# A nanobody against a bacterial YCII-related domain protein

The site on this bacterial YCII-related domain-containing protein poses a mixed chemical problem. Its helices and strands present aromatic and aliphatic side chains, with serines, a histidine and charged groups close by. A binder has to cover the greasy surface while leaving the polar groups either a partner or access to water.

Target sequence: MKEFSLLFRMDITSEEAQPSPELLQTYLAQWSTWISKLSNQEVLAPGGNHFSREGKVLRSNNEITDGPYTAQQQSVAGYILVYAQDLEAASVLASECPILQGENTSVEVREIAVPGKL

Starting nanobody (VHH): AVQLQASGGGFVQPGGSLRLSCAASGFTLSDYNMGWFRQAPGKEREFVSAISSSGGSTYYADSVKGRFTISRDNSKNTVYLQMNSLRAEDTATYYCARVILLRLYGDEPQAVPDVWGQGTQVTVSS

All structures and outcomes here are computational predictions, untested by experiment. Numbering runs sequentially along each chain and follows no antibody scheme. Each round makes one change to the template, meaning the best design so far. The starting nanobody meets the target mostly through its third binding loop, CDR3.

## Round 1: Asp107→Gln

Asp107→Gln is predicted to diminish binding. In the template, this CDR3 aspartate forms a salt bridge with target Arg53, whereas the variant cannot be placed reliably. Glutamine can hydrogen bond but carries no charge, so the lost ion pair is the likely cost.

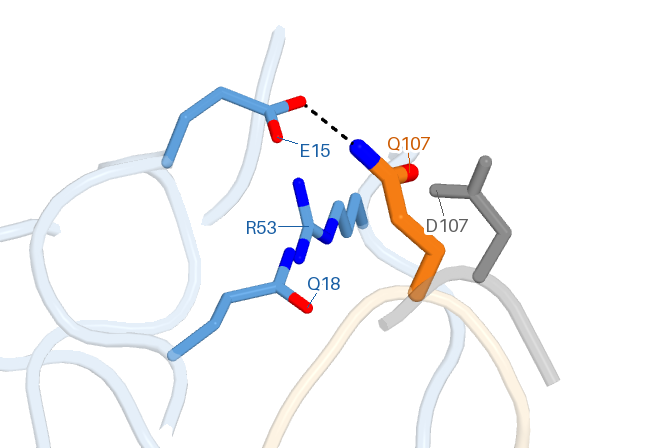
Asp107→Gln, with the old side chain in gray, the new one in orange, and target Glu15, Gln18 and Arg53 in blue. These views use one predicted model apiece and draw its polar contacts as dashes; a bond that most other predictions lack is treated as absent in the text.

## Round 2: Pro109→Leu

With Pro109→Leu, computed binding goes down sharply. The CDR3 proline rests against target His50, and no dependable pose emerges with leucine. Proline's ring restricts the backbone, so the change may loosen the loop as well as disturb a compact contact.

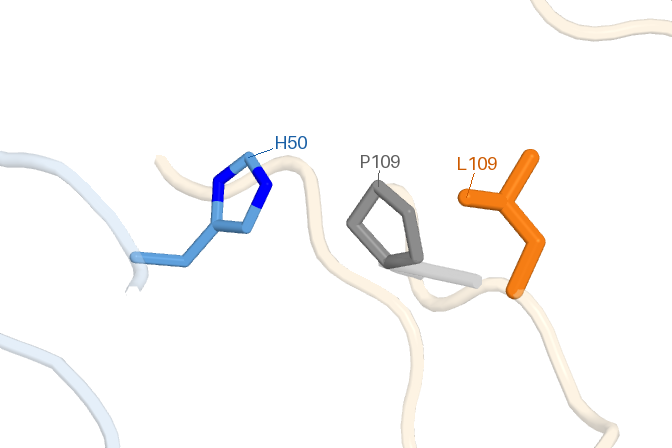
Pro109→Leu, laid onto the template's pose beside target His50.

## Round 3: Leu102→Tyr

Leu102→Tyr scores far below the template. This CDR3 leucine nestles against target Phe8 and Trp31, while the variant's placement is uncertain. Tyrosine is longer, flat and tipped with a hydroxyl, which plausibly suits neither the shape nor the polarity of that spot.

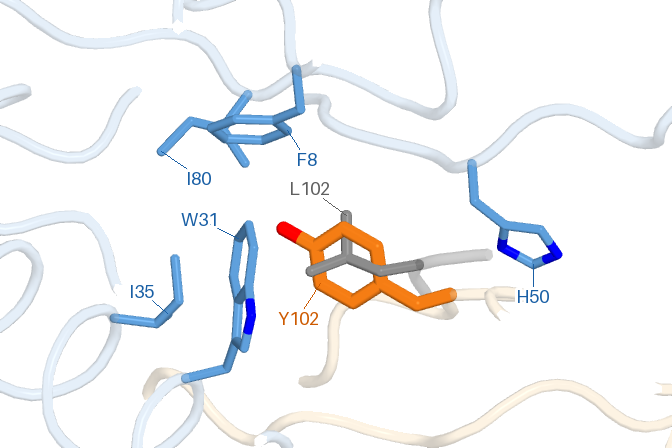
Leu102→Tyr among target Phe8, Trp31, Ile35, His50 and Ile80.

## Round 4: Gln110→Arg

The modelled interaction gets weaker with Gln110→Arg. The glutamine, in CDR3, lies against Leu28 on a target helix. The variant has no trustworthy pose, but a larger, charged group may be harder to accommodate next to a hydrocarbon side chain.

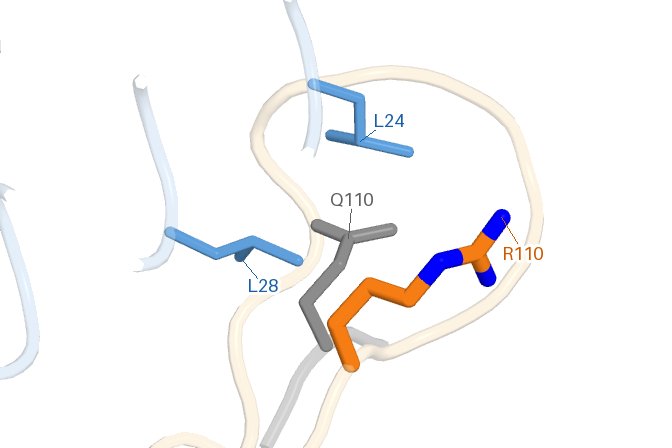
Gln110→Arg near target Leu24 and Leu28.

## Round 5: Tyr105→Lys

Tyr105→Lys is far inferior by the score. The CDR3 ring covers target Met10, Pro19, Leu24 and Tyr27, and with lysine the model settles on no clear arrangement. A thin, charged chain probably cannot replace a broad aromatic face on this largely nonpolar patch.

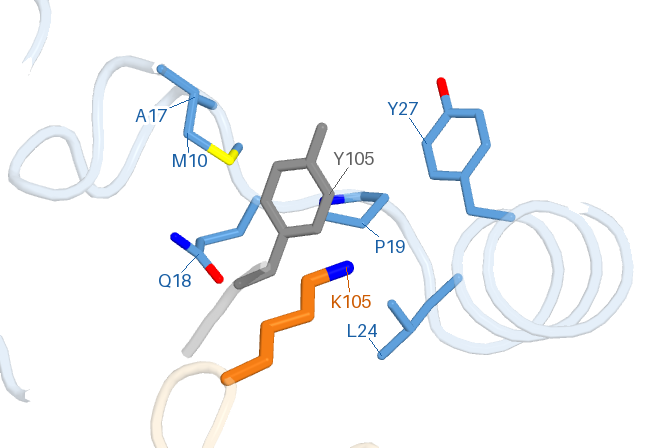
Tyr105→Lys, overlaid on the template's pose, with target Met10, Pro19, Leu24 and Tyr27.

## Round 6: Arg98→Glu

Computed binding drops steeply with Arg98→Glu. At the base of CDR3, the arginine hydrogen bonds to target Ser39; the glutamate variant yields no reliable complex. Shortening the side chain and reversing its charge could break that bond or unsettle the loop, and the result does not separate these effects.

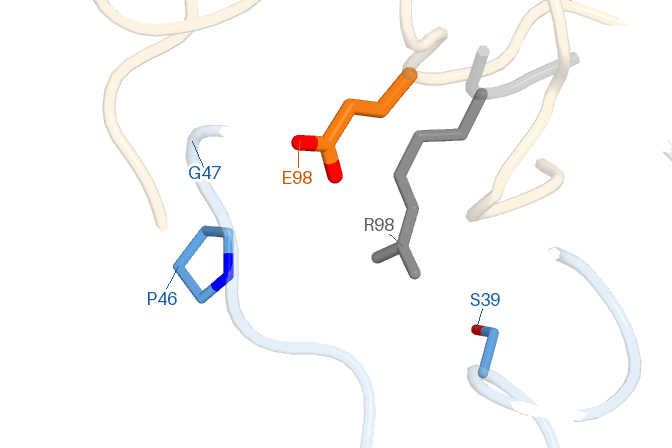
Arg98→Glu with target Ser39, Pro46 and Gly47.

## Round 7: Val112→Leu

Val112→Leu scores below the template. The CDR3 valine touches target Trp31, Ser32 and Ile35, but leucine keeps only Trp31. Binder Pro113 also loses its backbone hydrogen bond to target Ser32, and binder Asp114 leaves target Ile35. Moving the side chain's branch point outward seems to shift this stretch against the helix.

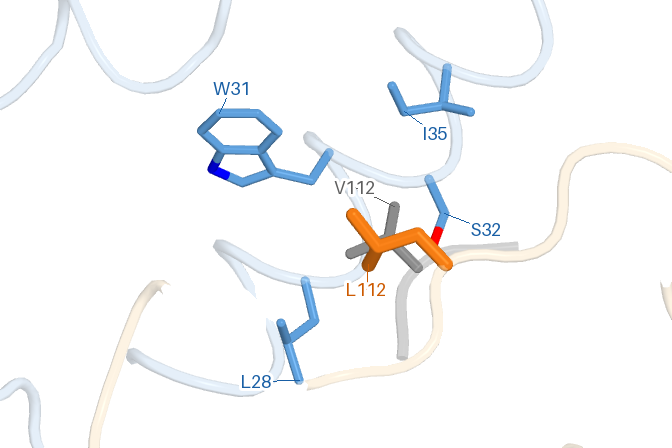
Val112→Leu alongside target Leu28, Trp31, Ser32 and Ile35.

## Round 8: Asp114→Thr

Asp114→Thr makes the modelled interaction much weaker. Late in CDR3, the aspartate contacts target Ile35, Ser39 and Leu44, and its backbone hydrogen bonds to target Ser36. The variant cannot be positioned with confidence. Threonine branches right beside the backbone, which may crowd this close approach.

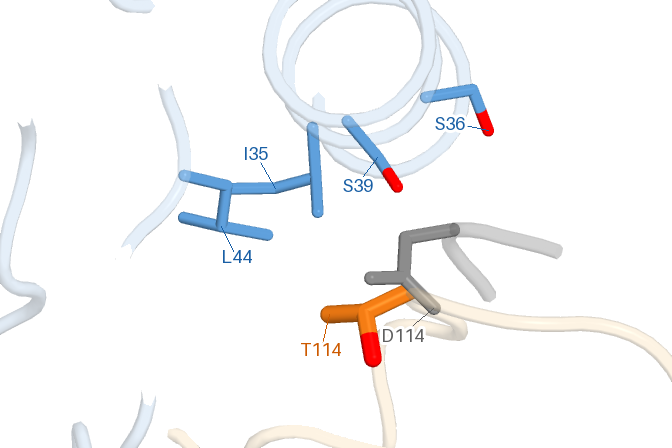
Asp114→Thr with target Ile35, Ser36, Ser39 and Leu44.

## Round 9: Tyr59→Trp

Tyr59→Trp leaves computed binding about the same and is not kept. The CDR2 tyrosine only grazes target His50, while the larger tryptophan lies properly against it. Extra contact at this spot apparently adds little.

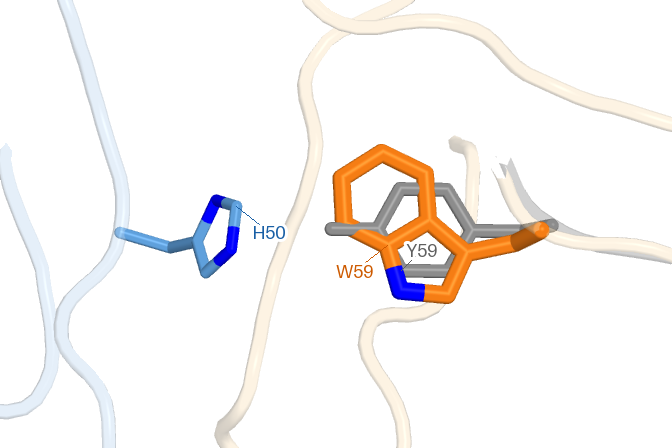
Tyr59→Trp next to target His50.

## Round 10: Tyr32→Leu

Tyr32→Leu is predicted to diminish binding greatly. This CDR1 tyrosine sits on target Pro46, and the leucine variant lacks a convincing pose. Aromatic faces pair well with proline rings, an interaction that leucine probably cannot reproduce.

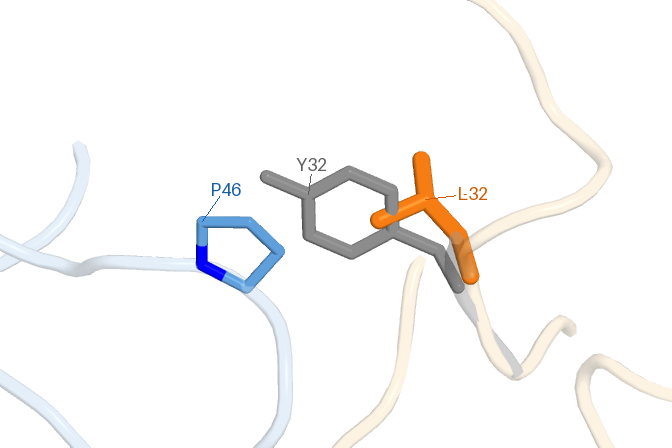
Tyr32→Leu, placed on the template's pose near target Pro46.

## Round 11: Leu104→Trp

By the score, Leu104→Trp is inferior to the template. The CDR3 leucine leans on target Trp31, and the tryptophan's contacts cannot be read reliably. Both residues are hydrophobic, which points to the bulk and rigidity of the indole as the likely problem.

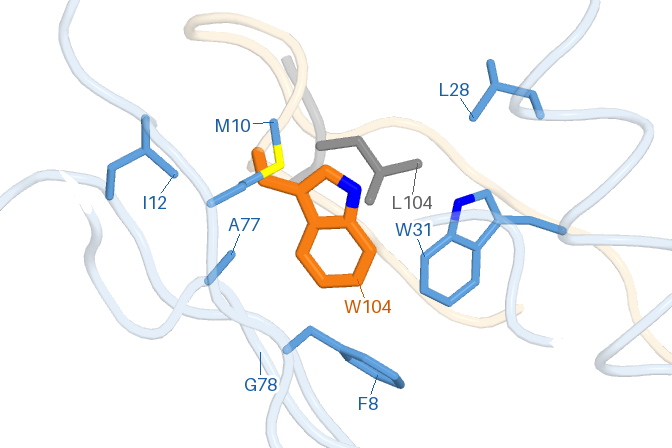
Leu104→Trp among target Phe8, Met10, Leu28 and Trp31.

## Round 12: Pro109→Trp

Computed binding goes down with Pro109→Trp. The proline's contact with target His50 again gives way to an uncertain pose. Neither an aliphatic nor an aromatic replacement matches proline, suggesting that its small size or backbone restraint matters. The template is still the starting nanobody.

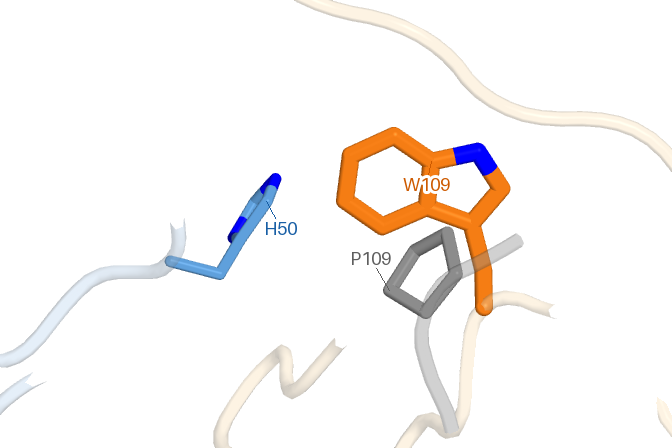
Pro109→Trp beside target His50.

## Round 13: Val112→Ile

Val112→Ile is predicted to boost binding and enters the template. Valine contacts target Trp31, Ser32 and Ile35, and isoleucine retains Trp31 and Ser32, so the contacts alone do not explain the gain. Unlike leucine, isoleucine adds a carbon while keeping valine's branch at the β-carbon, and may therefore fill space without displacing the loop.

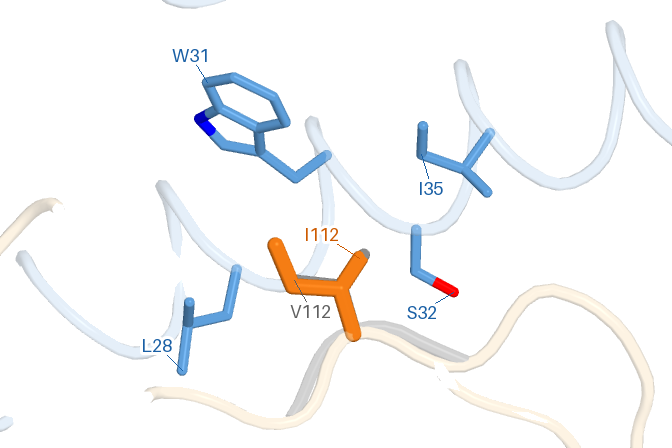
Val112→Ile alongside target Leu28, Trp31, Ser32 and Ile35.

## Round 14: Tyr105→Phe

With Tyr105→Phe the modelled interaction gets stronger, and the change is carried forward. In the current template, tyrosine covers target Met10, Pro19, Leu24 and Tyr27 and hydrogen bonds to target Trp31. Phenylalanine keeps Pro19, Leu24 and Tyr27. Elsewhere, binder Asp114 gains a hydrogen bond to target Ser39, and binder Arg103 loses contact with target Ser52. The hydroxyl appears dispensable, though the gain may come from small adjustments across the loop.

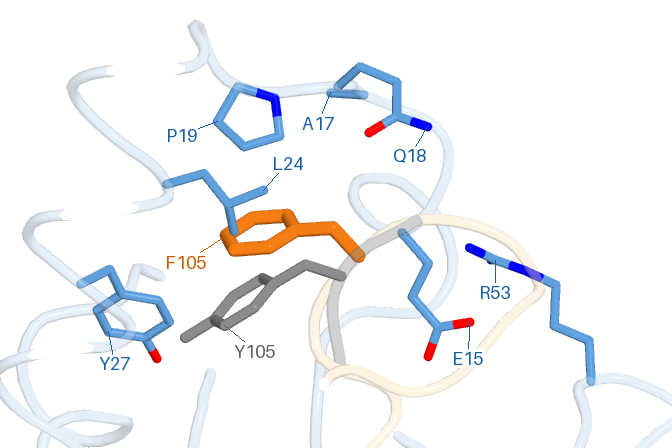
Tyr105→Phe with target Gln18, Pro19, Leu24 and Tyr27.

## Round 15: Pro113→Tyr

Pro113→Tyr scores below the template. This CDR3 position keeps its backbone hydrogen bond to target Ser32 and now packs against that serine too, while binder framework residue Glu44 reaches target Gln25. However, binder Arg103 no longer lies against target Arg53, and binder Asp114 loses its hydrogen bond to target Ser39. Giving up proline's rigidity may cost more than the new contacts return.

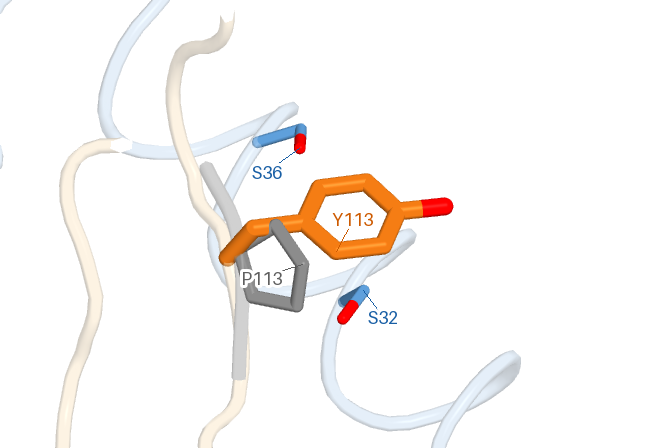
Pro113→Tyr near target Ser32 and Ser36.

## Round 16: Asp114→Gly

Computed binding goes up with Asp114→Gly, which joins Ile112 and Phe105 in the template. Glycine keeps the backbone hydrogen bond to target Ser36 but gives up the aspartate's contacts with target Ile35 and Ser39. Binder Arg98 also loses its hydrogen bond to target Ser39, while binder Pro113 settles against target Ser32.

Removing the side chain may let the backbone fit the helix more easily. That reading agrees with threonine's poor showing, although threonine is tested on an earlier template.

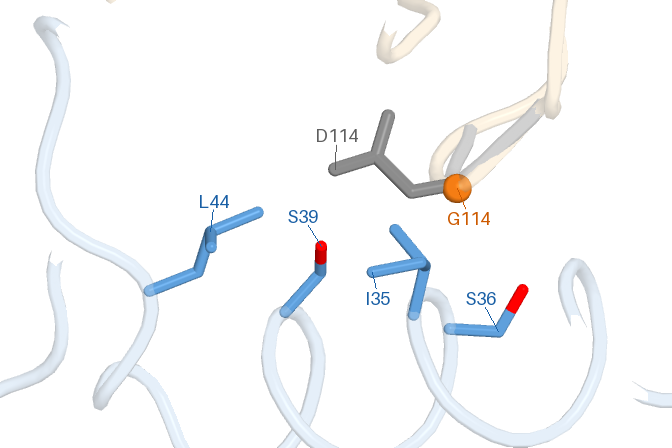
Asp114→Gly with target Ile35, Ser36, Ser39 and Leu44.

## Round 17: Phe105→Tyr

The reversal Phe105→Tyr scores about level with the template, so phenylalanine stays. Tyrosine keeps target Pro19 and Leu24 and trades Tyr27 for Gln18. The backbone of binder Gly106 gains a hydrogen bond to target Arg53, while that of binder Leu101 loses one to target His50. Binder Arg103 loses its salt bridge to target Glu15 and its packing against target Arg53. Phenylalanine's earlier advantage thus seems to depend on the rest of the loop.

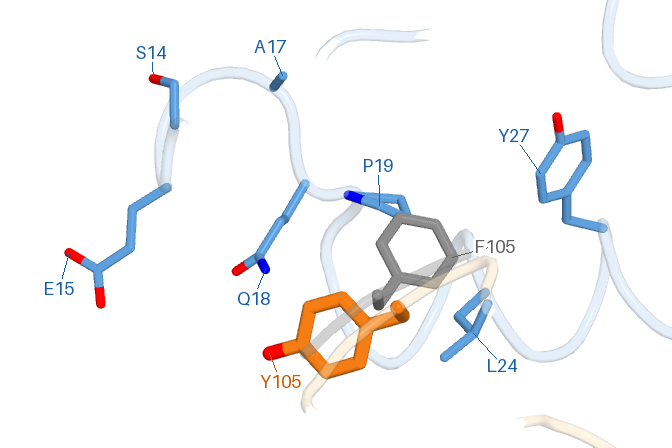
Phe105→Tyr with target Glu15, Gln18, Pro19, Leu24 and Tyr27.

## Round 18: Asp107→Glu

The modelled interaction is essentially unchanged by Asp107→Glu, and the template keeps aspartate. Both side chains form the salt bridge with target Arg53. Together with the glutamine result, this suggests that charge matters more here than length.

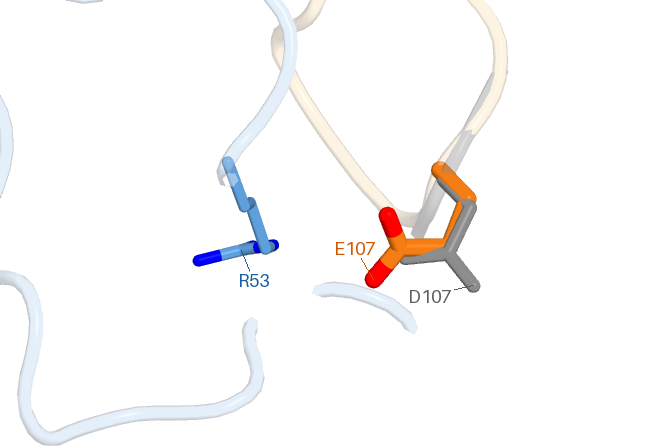
Asp107→Glu beside target Arg53.

## Tyr105→Phe/Val112→Ile/Asp114→Gly

The best design carries Tyr105→Phe/Val112→Ile/Asp114→Gly, all in CDR3. It scores far above the starting nanobody, and its interface is predicted with confidence.

Final sequence: AVQLQASGGGFVQPGGSLRLSCAASGFTLSDYNMGWFRQAPGKEREFVSAISSSGGSTYYADSVKGRFTISRDNSKNTVYLQMNSLRAEDTATYYCARVILLRLFGDEPQAIPGVWGQGTQVTVSS

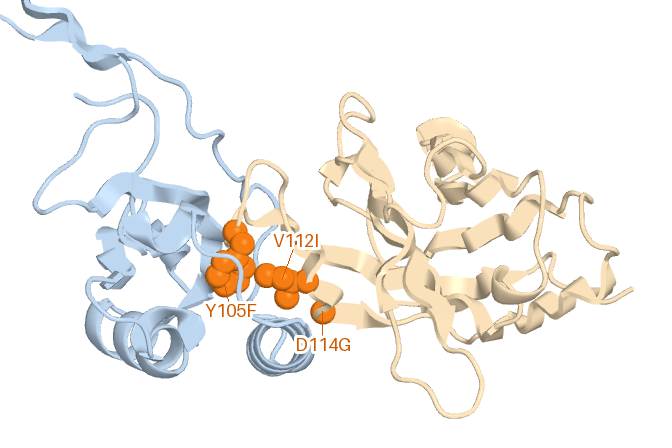
The whole final complex, with the target in pale blue, the binder in pale orange and the side chains that differ from the start as orange spheres.

## What this target wants from a binder

The predictions favor a CDR3 that fits the nonpolar surface with hydrophobic side chains of closely matched shape. Binder Leu102 and Leu104 both meet target Trp31, and each is preferred to the larger aromatic residue tried in its place. Binder position 112 does best with β-branched isoleucine, which touches target Trp31, Ser32 and Ile35 in the final model. Position 105 calls for an aromatic ring, phenylalanine or tyrosine, over target Pro19 and Leu24.

Around that core, the predictions favor an acidic residue at binder position 107 facing target Arg53, tyrosine at 32 on target Pro46, and neutral glutamine at 110 beside target Leu28. They also favor prolines at 109 and 113 and glycine at 114, probably for loop shape, with the backbone at 113 and 114 hydrogen bonding to target Ser32 and Ser36. Binder Arg98 is much preferred to glutamate, although its hydrogen bond to target Ser39 is absent from the best design.

The changes to avoid, by these predictions, are positive charge against the nonpolar patches, loss of the acid at 107, charge reversal at 98, replacement of the rings at 32, 109 or 113, and extra bulk at 102 or 104. Even modest differences in shape, such as leucine at 112 or threonine at 114, lower computed binding, and added contact alone does not reliably raise it.